Interviewer: A tyrosine sits among arginines and hydrophobic side chains on a largely helical face of our target, macrocin-O-methyltransferase (TylF) from Pseudomonas.

The target sequence is MRRDELDPLPYAEGYPSLLSVTGRVDIHSLAAKFLSDSRTQGAYLEFGVGKGRSAVSALRAYRRENVCDRYILCDSFEGLPELTGVDVGSRQFQRGDYAFDQPAVEAFLERYGVADAAPVSFVKGWFGPDTADEVTRALGDSPVAVIHVDVDLYESCNWVLQAVTRHVRPGVVMLFDDWNCFNASNRFGERRATAEWLNANPGFELNELSSYGWHGRAFVFDCL

The starting 64-residue minibinder is GMTPKDREEDQVLAQILYLEDRLDNAKAALKAAGGKSPAIKRRIRRLERMIAEKDAEFDEVKAR

Backbone model:
């Protein structure tokens, strides 16, 4: 028996990764309870899916509280895009990072998800000028309840925020999974895109609900 | 709401997700080493065994 196998807690060695995993489970549970208590229902939108690890936690949490009527998972399924603009020269990210194909994600969700969950659909493509119409089409008549932004890069986040602008309403939970990327600098990533989005939309407010993991921040959207 | 069983299922799932993250990191490290590290290969096999054990535990909790 090796020392690694006798380590009493997996999080003792890989604390930042364990904190990330448990933080995502916890924030979906918190958001589900918040939405249930506030009687906010609608779709769950996820931008940046990866292997589906966050999506499976979301399916389980929002199913238990019956707050989401559909799950829309948006990703290129080809990894990160070519870096442009603010993201050029990033040492943290490059094109093709996090490339996972859609059938692998579907198998993962089937294995660990819930049998009676509301419909799950996929919007495949790079985030760009068409993203807003693709999201609106996927939503149909459903309002939005949760927006999970996990796109790492400023340019991607900018497209995502533009795509959801017509769908946000008071009480929607917005989760920014990469809020503290780029050394938590406001000059990059999701922080920069969000600050610019708020400046472009006077009256929009993001009220902090919770931080999660080392990396994420959850907000409740409000507007005048 | 969340039952004790739901909580136990989520705890086991979180352990599986953590181990899978560790496995991805080990596989990336093996690729960076040109596929030739016996130490990294042993760590991968250990992680796969741990995942299989937790996966069985997940099924057991779910079935109760």
């Amino acid at each position: 028996m090796r020392r690694d196998e006798l380590d009493p807690l997996p999080y003792a060695e890989g604390y930042p990764s364990l904190l990330s995993v448990t933080g995502r489970v916890d924030i979906h549970s918190l958001a589900a309870k918040f939405l249930s208590d506030s009687r906010t229902q609608g779709a769950y939108l996820e931008f940046g899916v990866g292997k589906g690890r966050s999506a499976v936690s979301a399916l389980r949490a929002y199913r238990r509280e019956n707050v989401c009527d559909r799950y829309i998972l948006c990703d290129s399924f080809e990894g990160l895009p070519e870096l442009t603009g603010v993201d050029v020269g990033s040492r943290q990210f490059q094109r093709g990072d996090y490339a996972f194909d859609q059938p692998a994600v579907e198998a993962f969700l089937e294995r660990y998800g819930v049998a009676d969950a509301a419909p799950v659909s996929f919007v495949k493509g790079w985030f760009g000028p068409d993203t807003a119409d693709e999201v609106t089409r996927a939503l149909g008549d459903s309002p939005v309840a949760v927006i999970h932004v996990d796109v790492d890069l400023y340019e991607s986040c900018n497209w995502v925020l533009q795509a959801v602008t017509r769908h946000v309403r008071p009480g929607v939970v917005m989760l920014f999974d990469d809020w503290n990327c780029f050394n938590a600098s406001n000059r990059f990533g999701e922080r920069r895109a969000t600050a610019e989005w708020l400046n472009a939309n006077p009256g929009f407010e993001l009220n902090e609900l919770s931080s999660y993991g080392w990396h994420g921040r959850a907000f409740v959207f409000d507007c005048l | 709401g969340m039952t004790p069983k739901d909580r136990e299922e989520d705890q086991v799932l979180a352990q599986i997700l953590y181990l899978e993250d560790r496995l991805d990191n080990a596989k990336a490290a093996l690729k960076a080493a040109g596929g030739k590290s016996p130490a990294i290969k042993r760590r991968i096999r250990r992680l796969e065994r741990m995942i299989a054990e937790k996966d069985a535990e997940f099924d057991e909790v779910k079935a109760r």

How does the binder meet that tyrosine?

Designer: Both its helices reach the target's Tyr112, with the first supplying most of the interface. All structures and outcomes here are computed, with no experiment behind them. Swaps always name binder residues, and their contact partners belong to the target.

Interviewer: Take p.Asp6Glu, p.Asp10Glu, p.Leu13Ala and p.Ile16Met together. Asp6 rests against Arg64, Asp10 forms salt bridges with Arg60 and Arg64, Leu13 meets Val56 and Tyr112, and Ile16 also meets Tyr112.

Designer: This candidate is a far poorer predicted binder, with no reliable placement on the target. Alanine probably leaves a hydrophobic gap, and longer acids may misalign the salt bridges, but the effects cannot be separated.

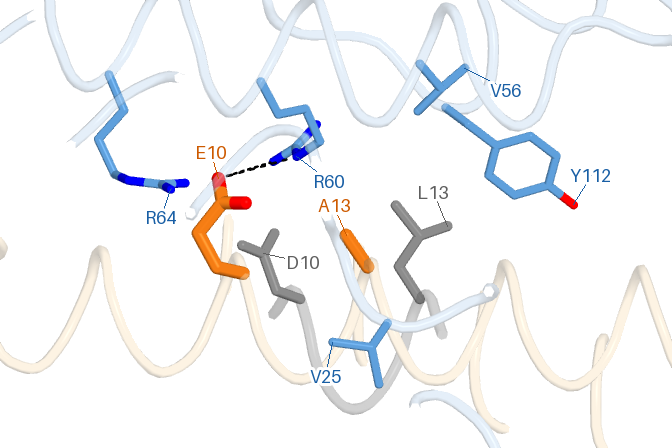
The swaps p.Asp10Glu and p.Leu13Ala near Val56, Arg60, Arg64 and Tyr112, with old side chains gray, new ones orange and target residues blue. These views use one predicted model apiece and draw its polar contacts as dashes; the text goes by what most predictions agree on, which may be fewer bonds.

Interviewer: What about p.Glu20Leu? That first-helix glutamate hydrogen-bonds to Arg53 through backbone.

Designer: The modelled interface improves, making this the current lead. Leu20 lies against the target's Phe108, whose nonpolar ring likely suits leucine better than a carboxylate.

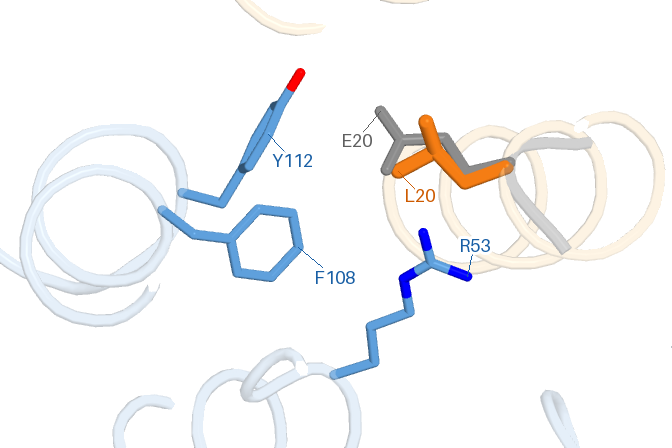
The swap p.Glu20Leu beside target Arg53, Phe108 and Tyr112.

Interviewer: On that background come p.Met2Glu, p.Arg22Tyr, p.Asp24Tyr and p.Arg46Tyr. Met2 grazes Ser29, Arg64 and Glu65, and Arg22 brushes Asp7 and Gly14. Asp24 pairs with Lys51 and Arg53, while Arg46 contacts Leu6.

Designer: Computed binding hardly changes, so the current lead stays. In a shifted pose, Tyr22 meets Pro16 and Tyr24 meets Lys51 and Phe100. Glu2 remains peripheral and Tyr46 has no steady partner. New packing may offset the lost salt bridges.

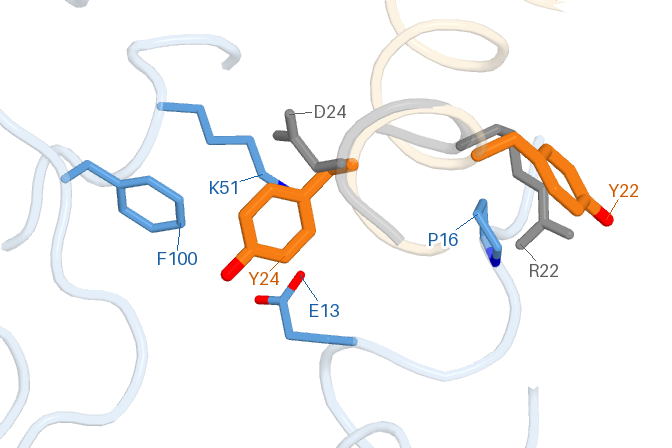
The swaps p.Arg22Tyr and p.Asp24Tyr near target Pro16, Lys51 and Phe100, with the old binder overlaid on the new pose.

Interviewer: And p.Leu13Tyr alone, replacing a leucine that leans on Tyr112?

Designer: It is predicted to weaken binding and is dropped. Tyr13 hydrogen-bonds to the Arg53 backbone and contacts Val56, Ser57, Arg60, Phe108 and Tyr112. However, the binder shifts: its Leu17 loses Phe108 and its Tyr18 loses target Ser17. With these neighbors, the ring seems to cost more than it adds.

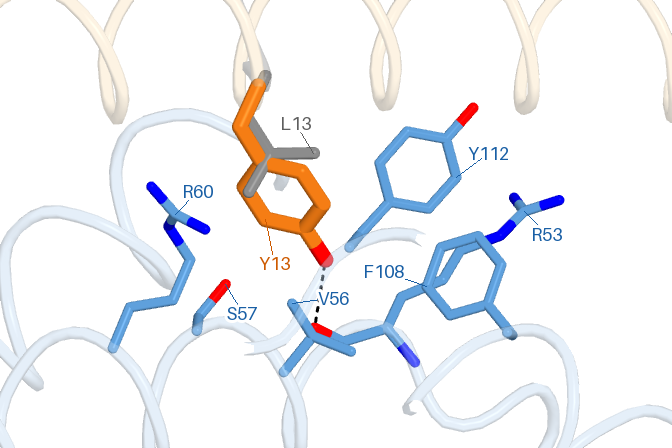
The swap p.Leu13Tyr among target Arg53, Val56, Arg60, Phe108 and Tyr112.

Interviewer: Consider p.Glu9Pro, p.Leu17Ser, p.Leu19Ile and p.Arg22Lys. Glu9 pairs with Arg60, and Leu17 nestles among Val21, Arg53, Val56 and Phe108. Leu19 has no stable contact, and Arg22 only skims Asp7 and Gly14.

Designer: Computed binding goes down, so none is kept. The pose moves, Ser17 retains only Arg53, and Pro9 gives up the salt bridge, although binder Asp21 gains one with Lys51. Ile19 and Lys22 add little. Serine is probably too small and polar for that patch, and proline may disturb the helix.

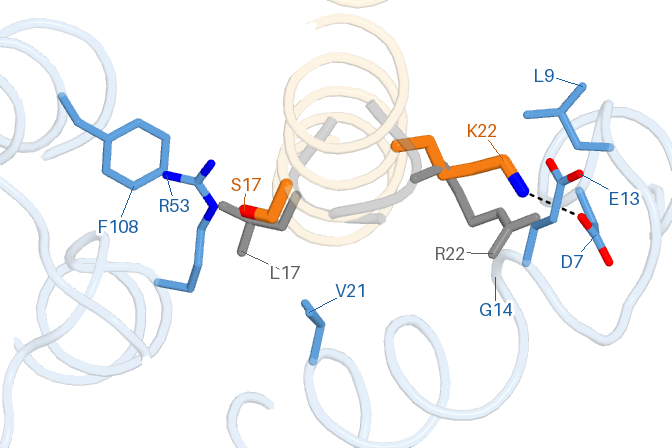
The swaps p.Leu17Ser and p.Arg22Lys, with target Glu13, Val21, Arg53 and Phe108.

Interviewer: How does p.Gly1Arg fare? That terminal glycine just brushes Glu65.

Designer: Predicted binding is about the same, and glycine stays. Arg1 makes a backbone-to-backbone hydrogen bond with target Arg64, which may count for little at a flexible chain end.

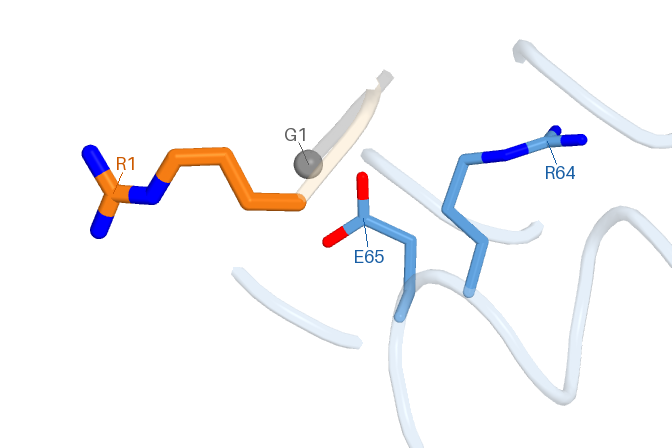
The swap p.Gly1Arg near target Arg64 and Glu65.

Interviewer: Now p.Asp6Glu, p.Glu9Lys, p.Arg22Gly and p.Phe58Gln. Asp6 and Glu9 pair with Arg64 and Arg60 respectively, Arg22 grazes Asp7 and Gly14, and second-helix Phe58 lies against Arg60 and Tyr112.

Designer: The modelled interface deteriorates, and the set is discarded. Glu6, Lys9 and Gly22 find no steady partners, and Gln58 only skims Arg111 and Tyr112. As the pose shifts, binder Leu17 leaves Val21, Arg53 and Phe108. Putting a positive charge where an acid met arginine is one plausible cause.

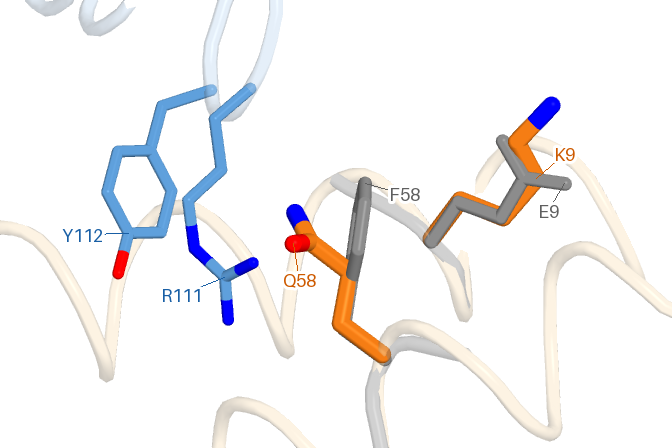
The swaps p.Phe58Gln and p.Glu9Lys with target Arg111 and Tyr112, the old binder overlaid on the new pose.

Interviewer: Another candidate combines p.Glu9Arg, p.Asp10Phe, p.Arg22Tyr and p.Arg43Lys. Both acids pair with Arg60, and Asp10 also with Arg64. Arg22 is marginal, and Arg43 has no regular partner.

Designer: It is a poorer predicted binder, leaving the current lead in place. Arg9 hydrogen-bonds to the Tyr112 backbone, Phe10 meets Arg60, Arg63, Gly113 and Val114, and Lys43 and, faintly, Tyr22 reach Leu6. But binder Leu17 slides off Val21 and Arg53. The acids may help hold the helix in register.

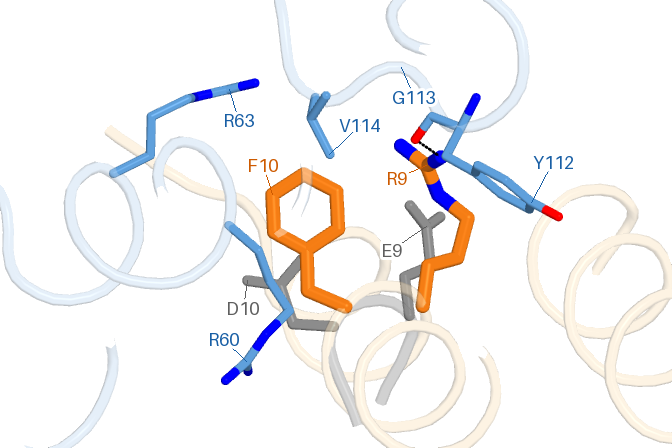
The swaps p.Asp10Phe and p.Glu9Arg near target Arg60, Arg63 and Tyr112, with the old binder overlaid on the new pose.

Interviewer: What happens with p.Leu13Lys, p.Ala14Gly, p.Leu17Thr and p.Leu47Lys? Leu13 contacts Tyr112, Ala14 brushes Val21 and Val25, and Leu17 covers Val21, Arg53, Val56 and Phe108. Leu47 makes no lasting target contact.

Designer: Computed binding falls sharply, no dependable pose emerges, and nothing carries forward. The central hydrophobic surface becomes polar, which is the likely problem, though glycine and the loss of Leu47 could also loosen the binder's fold.

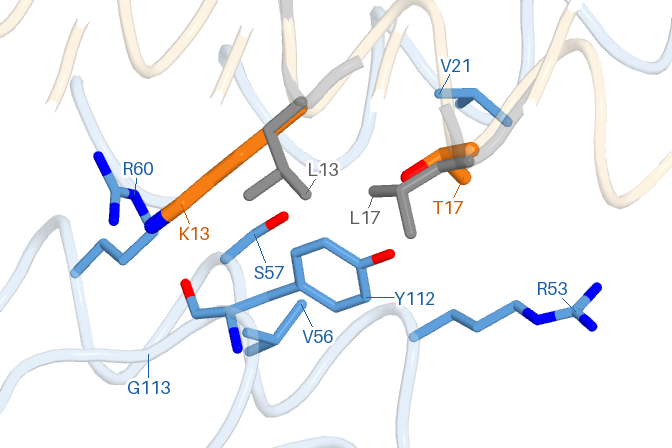
The swaps p.Leu17Thr and p.Leu13Lys overlaid on the earlier pose, near target Val21, Arg53, Val56 and Tyr112.

Interviewer: Suppose p.Phe58Ser comes alone, removing the ring that meets Arg60 and Tyr112.

Designer: Predicted binding holds roughly level, and the current lead keeps phenylalanine. Ser58 only grazes Arg60. Elsewhere, binder Glu9 and Asp10 lose their Arg60 salt bridges and Leu13 trades Tyr112 for Ser57, while Asp10 gains Val25 and Ser29. The ring appears dispensable, perhaps because other contacts compensate.

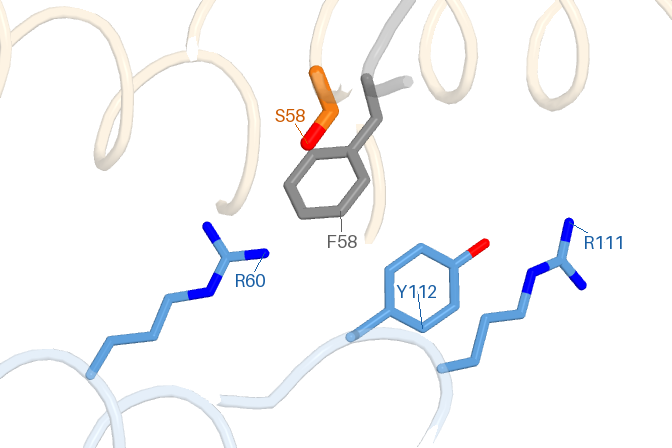
The swap p.Phe58Ser beside target Arg60, Arg111 and Tyr112.

Interviewer: And p.Lys62Glu? This lysine near the second helix's end makes only glancing contact with Gly113.

Designer: The swap is predicted to weaken binding greatly, leaving no trustworthy pose, so lysine stays. That faint contact does not explain the result. Reversing the charge might upset interactions within the binder, but that is a guess.

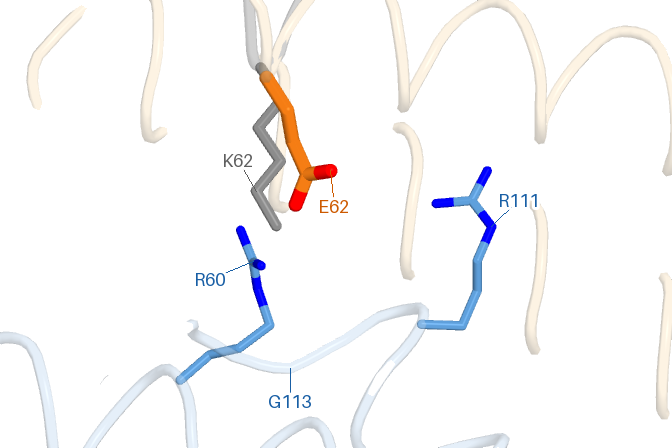
The swap p.Lys62Glu overlaid on the earlier pose, near target Arg60, Arg111 and Gly113.

Interviewer: Does p.Arg43Glu matter, at a second-helix position with no steady target partner?

Designer: The modelled interface is about as good as before, and the swap is not adopted. Glu43 sits near the like-charged target Asp7, and binder Tyr18 loses target Ser17. Any repulsion seems tolerable at this edge.

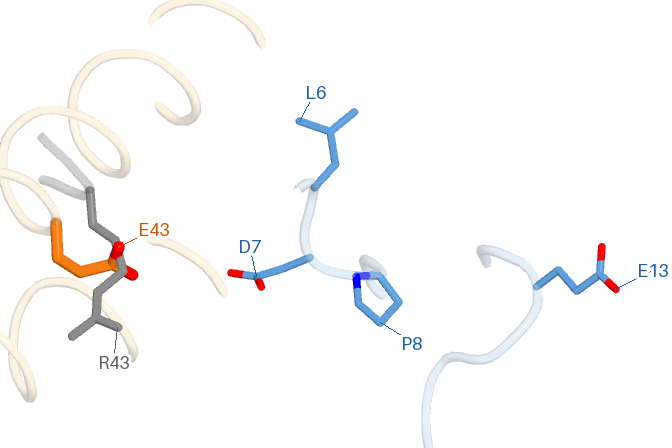
The swap p.Arg43Glu near target Leu6, Asp7, Pro8 and Glu13.

Interviewer: Take p.Lys5Gln, p.Arg22Gln, p.Lys27Gln and p.Ser37Asp. Of these, only Arg22 reaches the target, lightly, at Asp7 and Gly14.

Designer: Computed binding stays much the same, as does the current lead. Gln22 skims target Glu13, Gly14 and Ser17, the others remain unengaged, and binder Asp55 loses its packing against Tyr112. These positions probably face mostly solvent, where polar residues are often interchangeable.

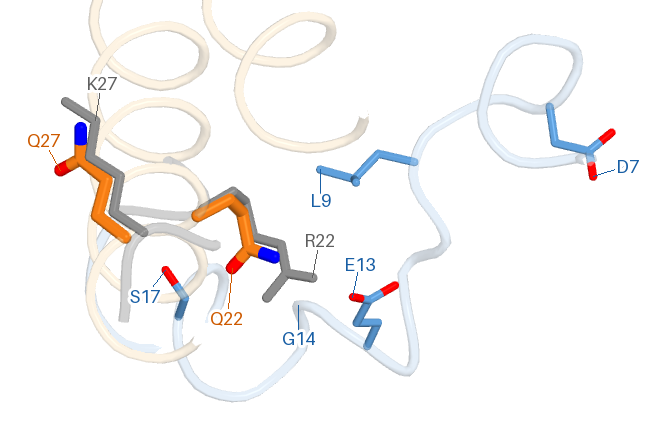
The swaps p.Arg22Gln and p.Lys27Gln, with target Asp7, Glu13, Gly14 and Ser17.

Interviewer: What of p.Tyr18Trp, p.Leu20Phe, p.Asp21Asn and p.Met50Tyr? Tyr18 rests on target Ser17 and Leu18, Leu20 on Phe108, and Met50 on Leu6. Asp21 brushes Ser17 and Arg53.

Designer: The modelled interface deteriorates, so these are left behind. In a shifted pose, Trp18 meets Val21 and Phe20 meets Arg53, Phe108 and Tyr112, while Asn21 and Tyr50 make only faint contacts. The larger rings may displace the helix, and asparagine removes a charge near Arg53.

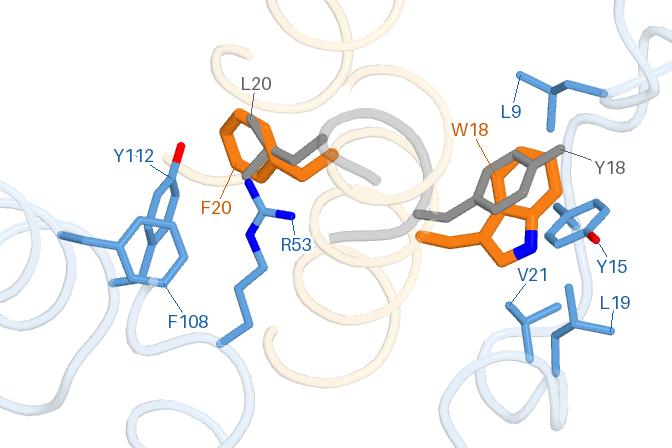
The swaps p.Tyr18Trp and p.Leu20Phe near target Val21, Arg53, Phe108 and Tyr112.

Interviewer: Here are p.Leu13Tyr, p.Leu17Phe, p.Asp21Glu and p.Lys27Met together. Leu13 touches Tyr112, Leu17 touches Val21, Arg53, Val56 and Phe108, Asp21 grazes Ser17 and Arg53, and Lys27 has no steady partner.

Designer: This candidate is a better predicted binder and becomes the current lead. The pose shifts, with Tyr13 again hydrogen-bonding to the Arg53 backbone amid Val56, Arg60, Phe108 and Tyr112. Phe17 spans Val21, Val25, Arg53 and Ser54. Glu21 lies against Val21 and forms a salt bridge with Arg53, while Met27 stays unengaged. Since Tyr13 alone lowers computed binding, its new neighbors may suit the pose it favors, but no single swap can take the credit.

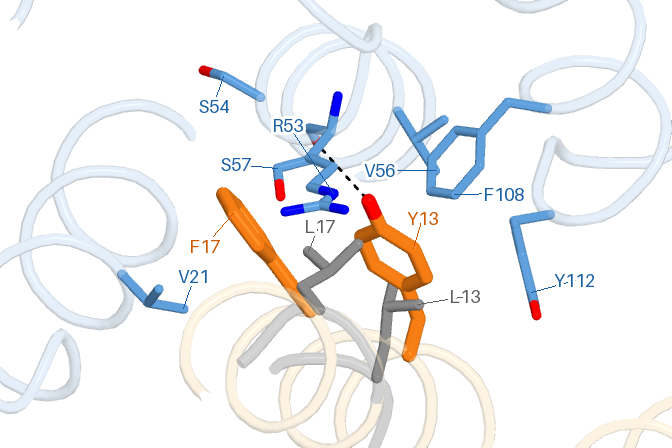
The swaps p.Leu17Phe and p.Leu13Tyr among target Val21, Arg53, Ser54, Val56, Phe108 and Tyr112.

Interviewer: From there, consider p.Tyr13Phe, p.Phe17Leu, p.Glu21Asp and p.Arg22Gln. The first three residues make the contacts you just described, and Arg22 now has no stable partner.

Designer: Computed binding goes down, and the current lead stands. Phe13 keeps the ring contacts but lacks the hydroxyl for the hydrogen bond. Leu17 retains only Val21 and Arg53, Asp21 trades its salt bridge for a hydrogen bond to target Ser17, and Gln22 stays unengaged. The pose moves, and binder Leu20 also loses Arg53. A looser grip around that arginine may be responsible.

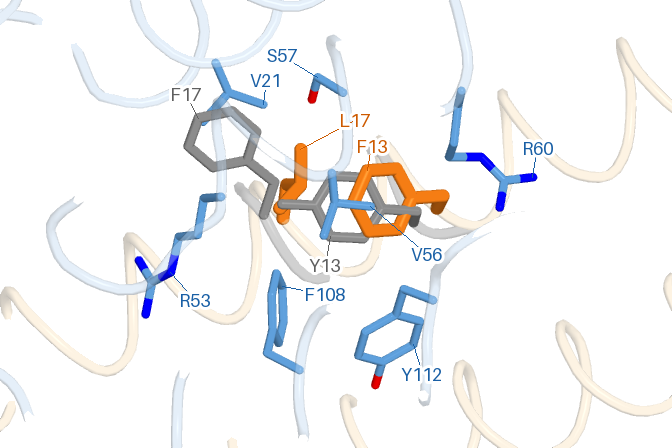
The swaps p.Tyr13Phe and p.Phe17Leu near target Val21, Arg53, Val56, Phe108 and Tyr112.

Interviewer: Which design comes out best overall?

Designer: The one carrying p.Leu13Tyr, p.Leu17Phe, p.Glu20Leu, p.Asp21Glu and p.Lys27Met. It is a far better predicted binder than the start, with a confidently modelled interface.

Its sequence is GMTPKDREEDQVYAQIFYLLERLDNAMAALKAAGGKSPAIKRRIRRLERMIAEKDAEFDEVKAR

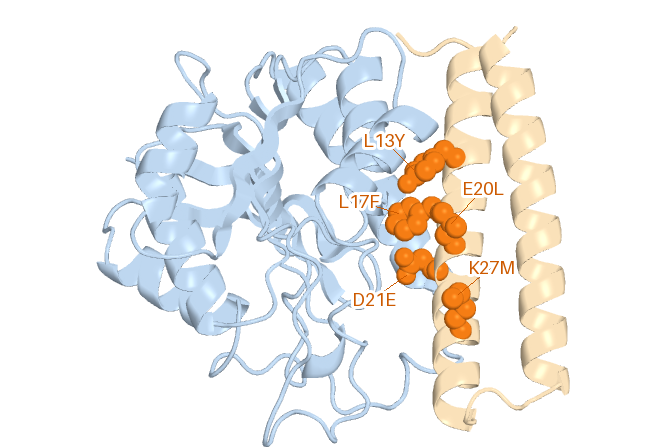
The final complex, with the target pale blue, the binder pale orange and side chains differing from the start as orange spheres.

Interviewer: So what does this target want from a binder?

Designer: The predictions favor a helix with a hydrophobic middle and acidic flanks. Binder Leu20 against target Phe108 is the one gain isolated by a single swap. Tyr13 and Phe17 are favored as a set with Glu21, covering the surface from target Val21 to Tyr112 and engaging Arg53, while binder Ile16 also lies against Tyr112.

Around that center, binder Asp6, Glu9 and Asp10 face target Arg60 and Arg64, Asp24 faces Lys51 and Arg53, and Asp55 and Asp59 face Arg111. Binder positions 1, 22, 43 and 58 appear more forgiving.

The predictions disfavor combinations that put small or charged residues at 13, small polar ones at 17, or positive charge at 9. They also argue against glutamate at 62, and against adding a bulky ring without considering its neighbors.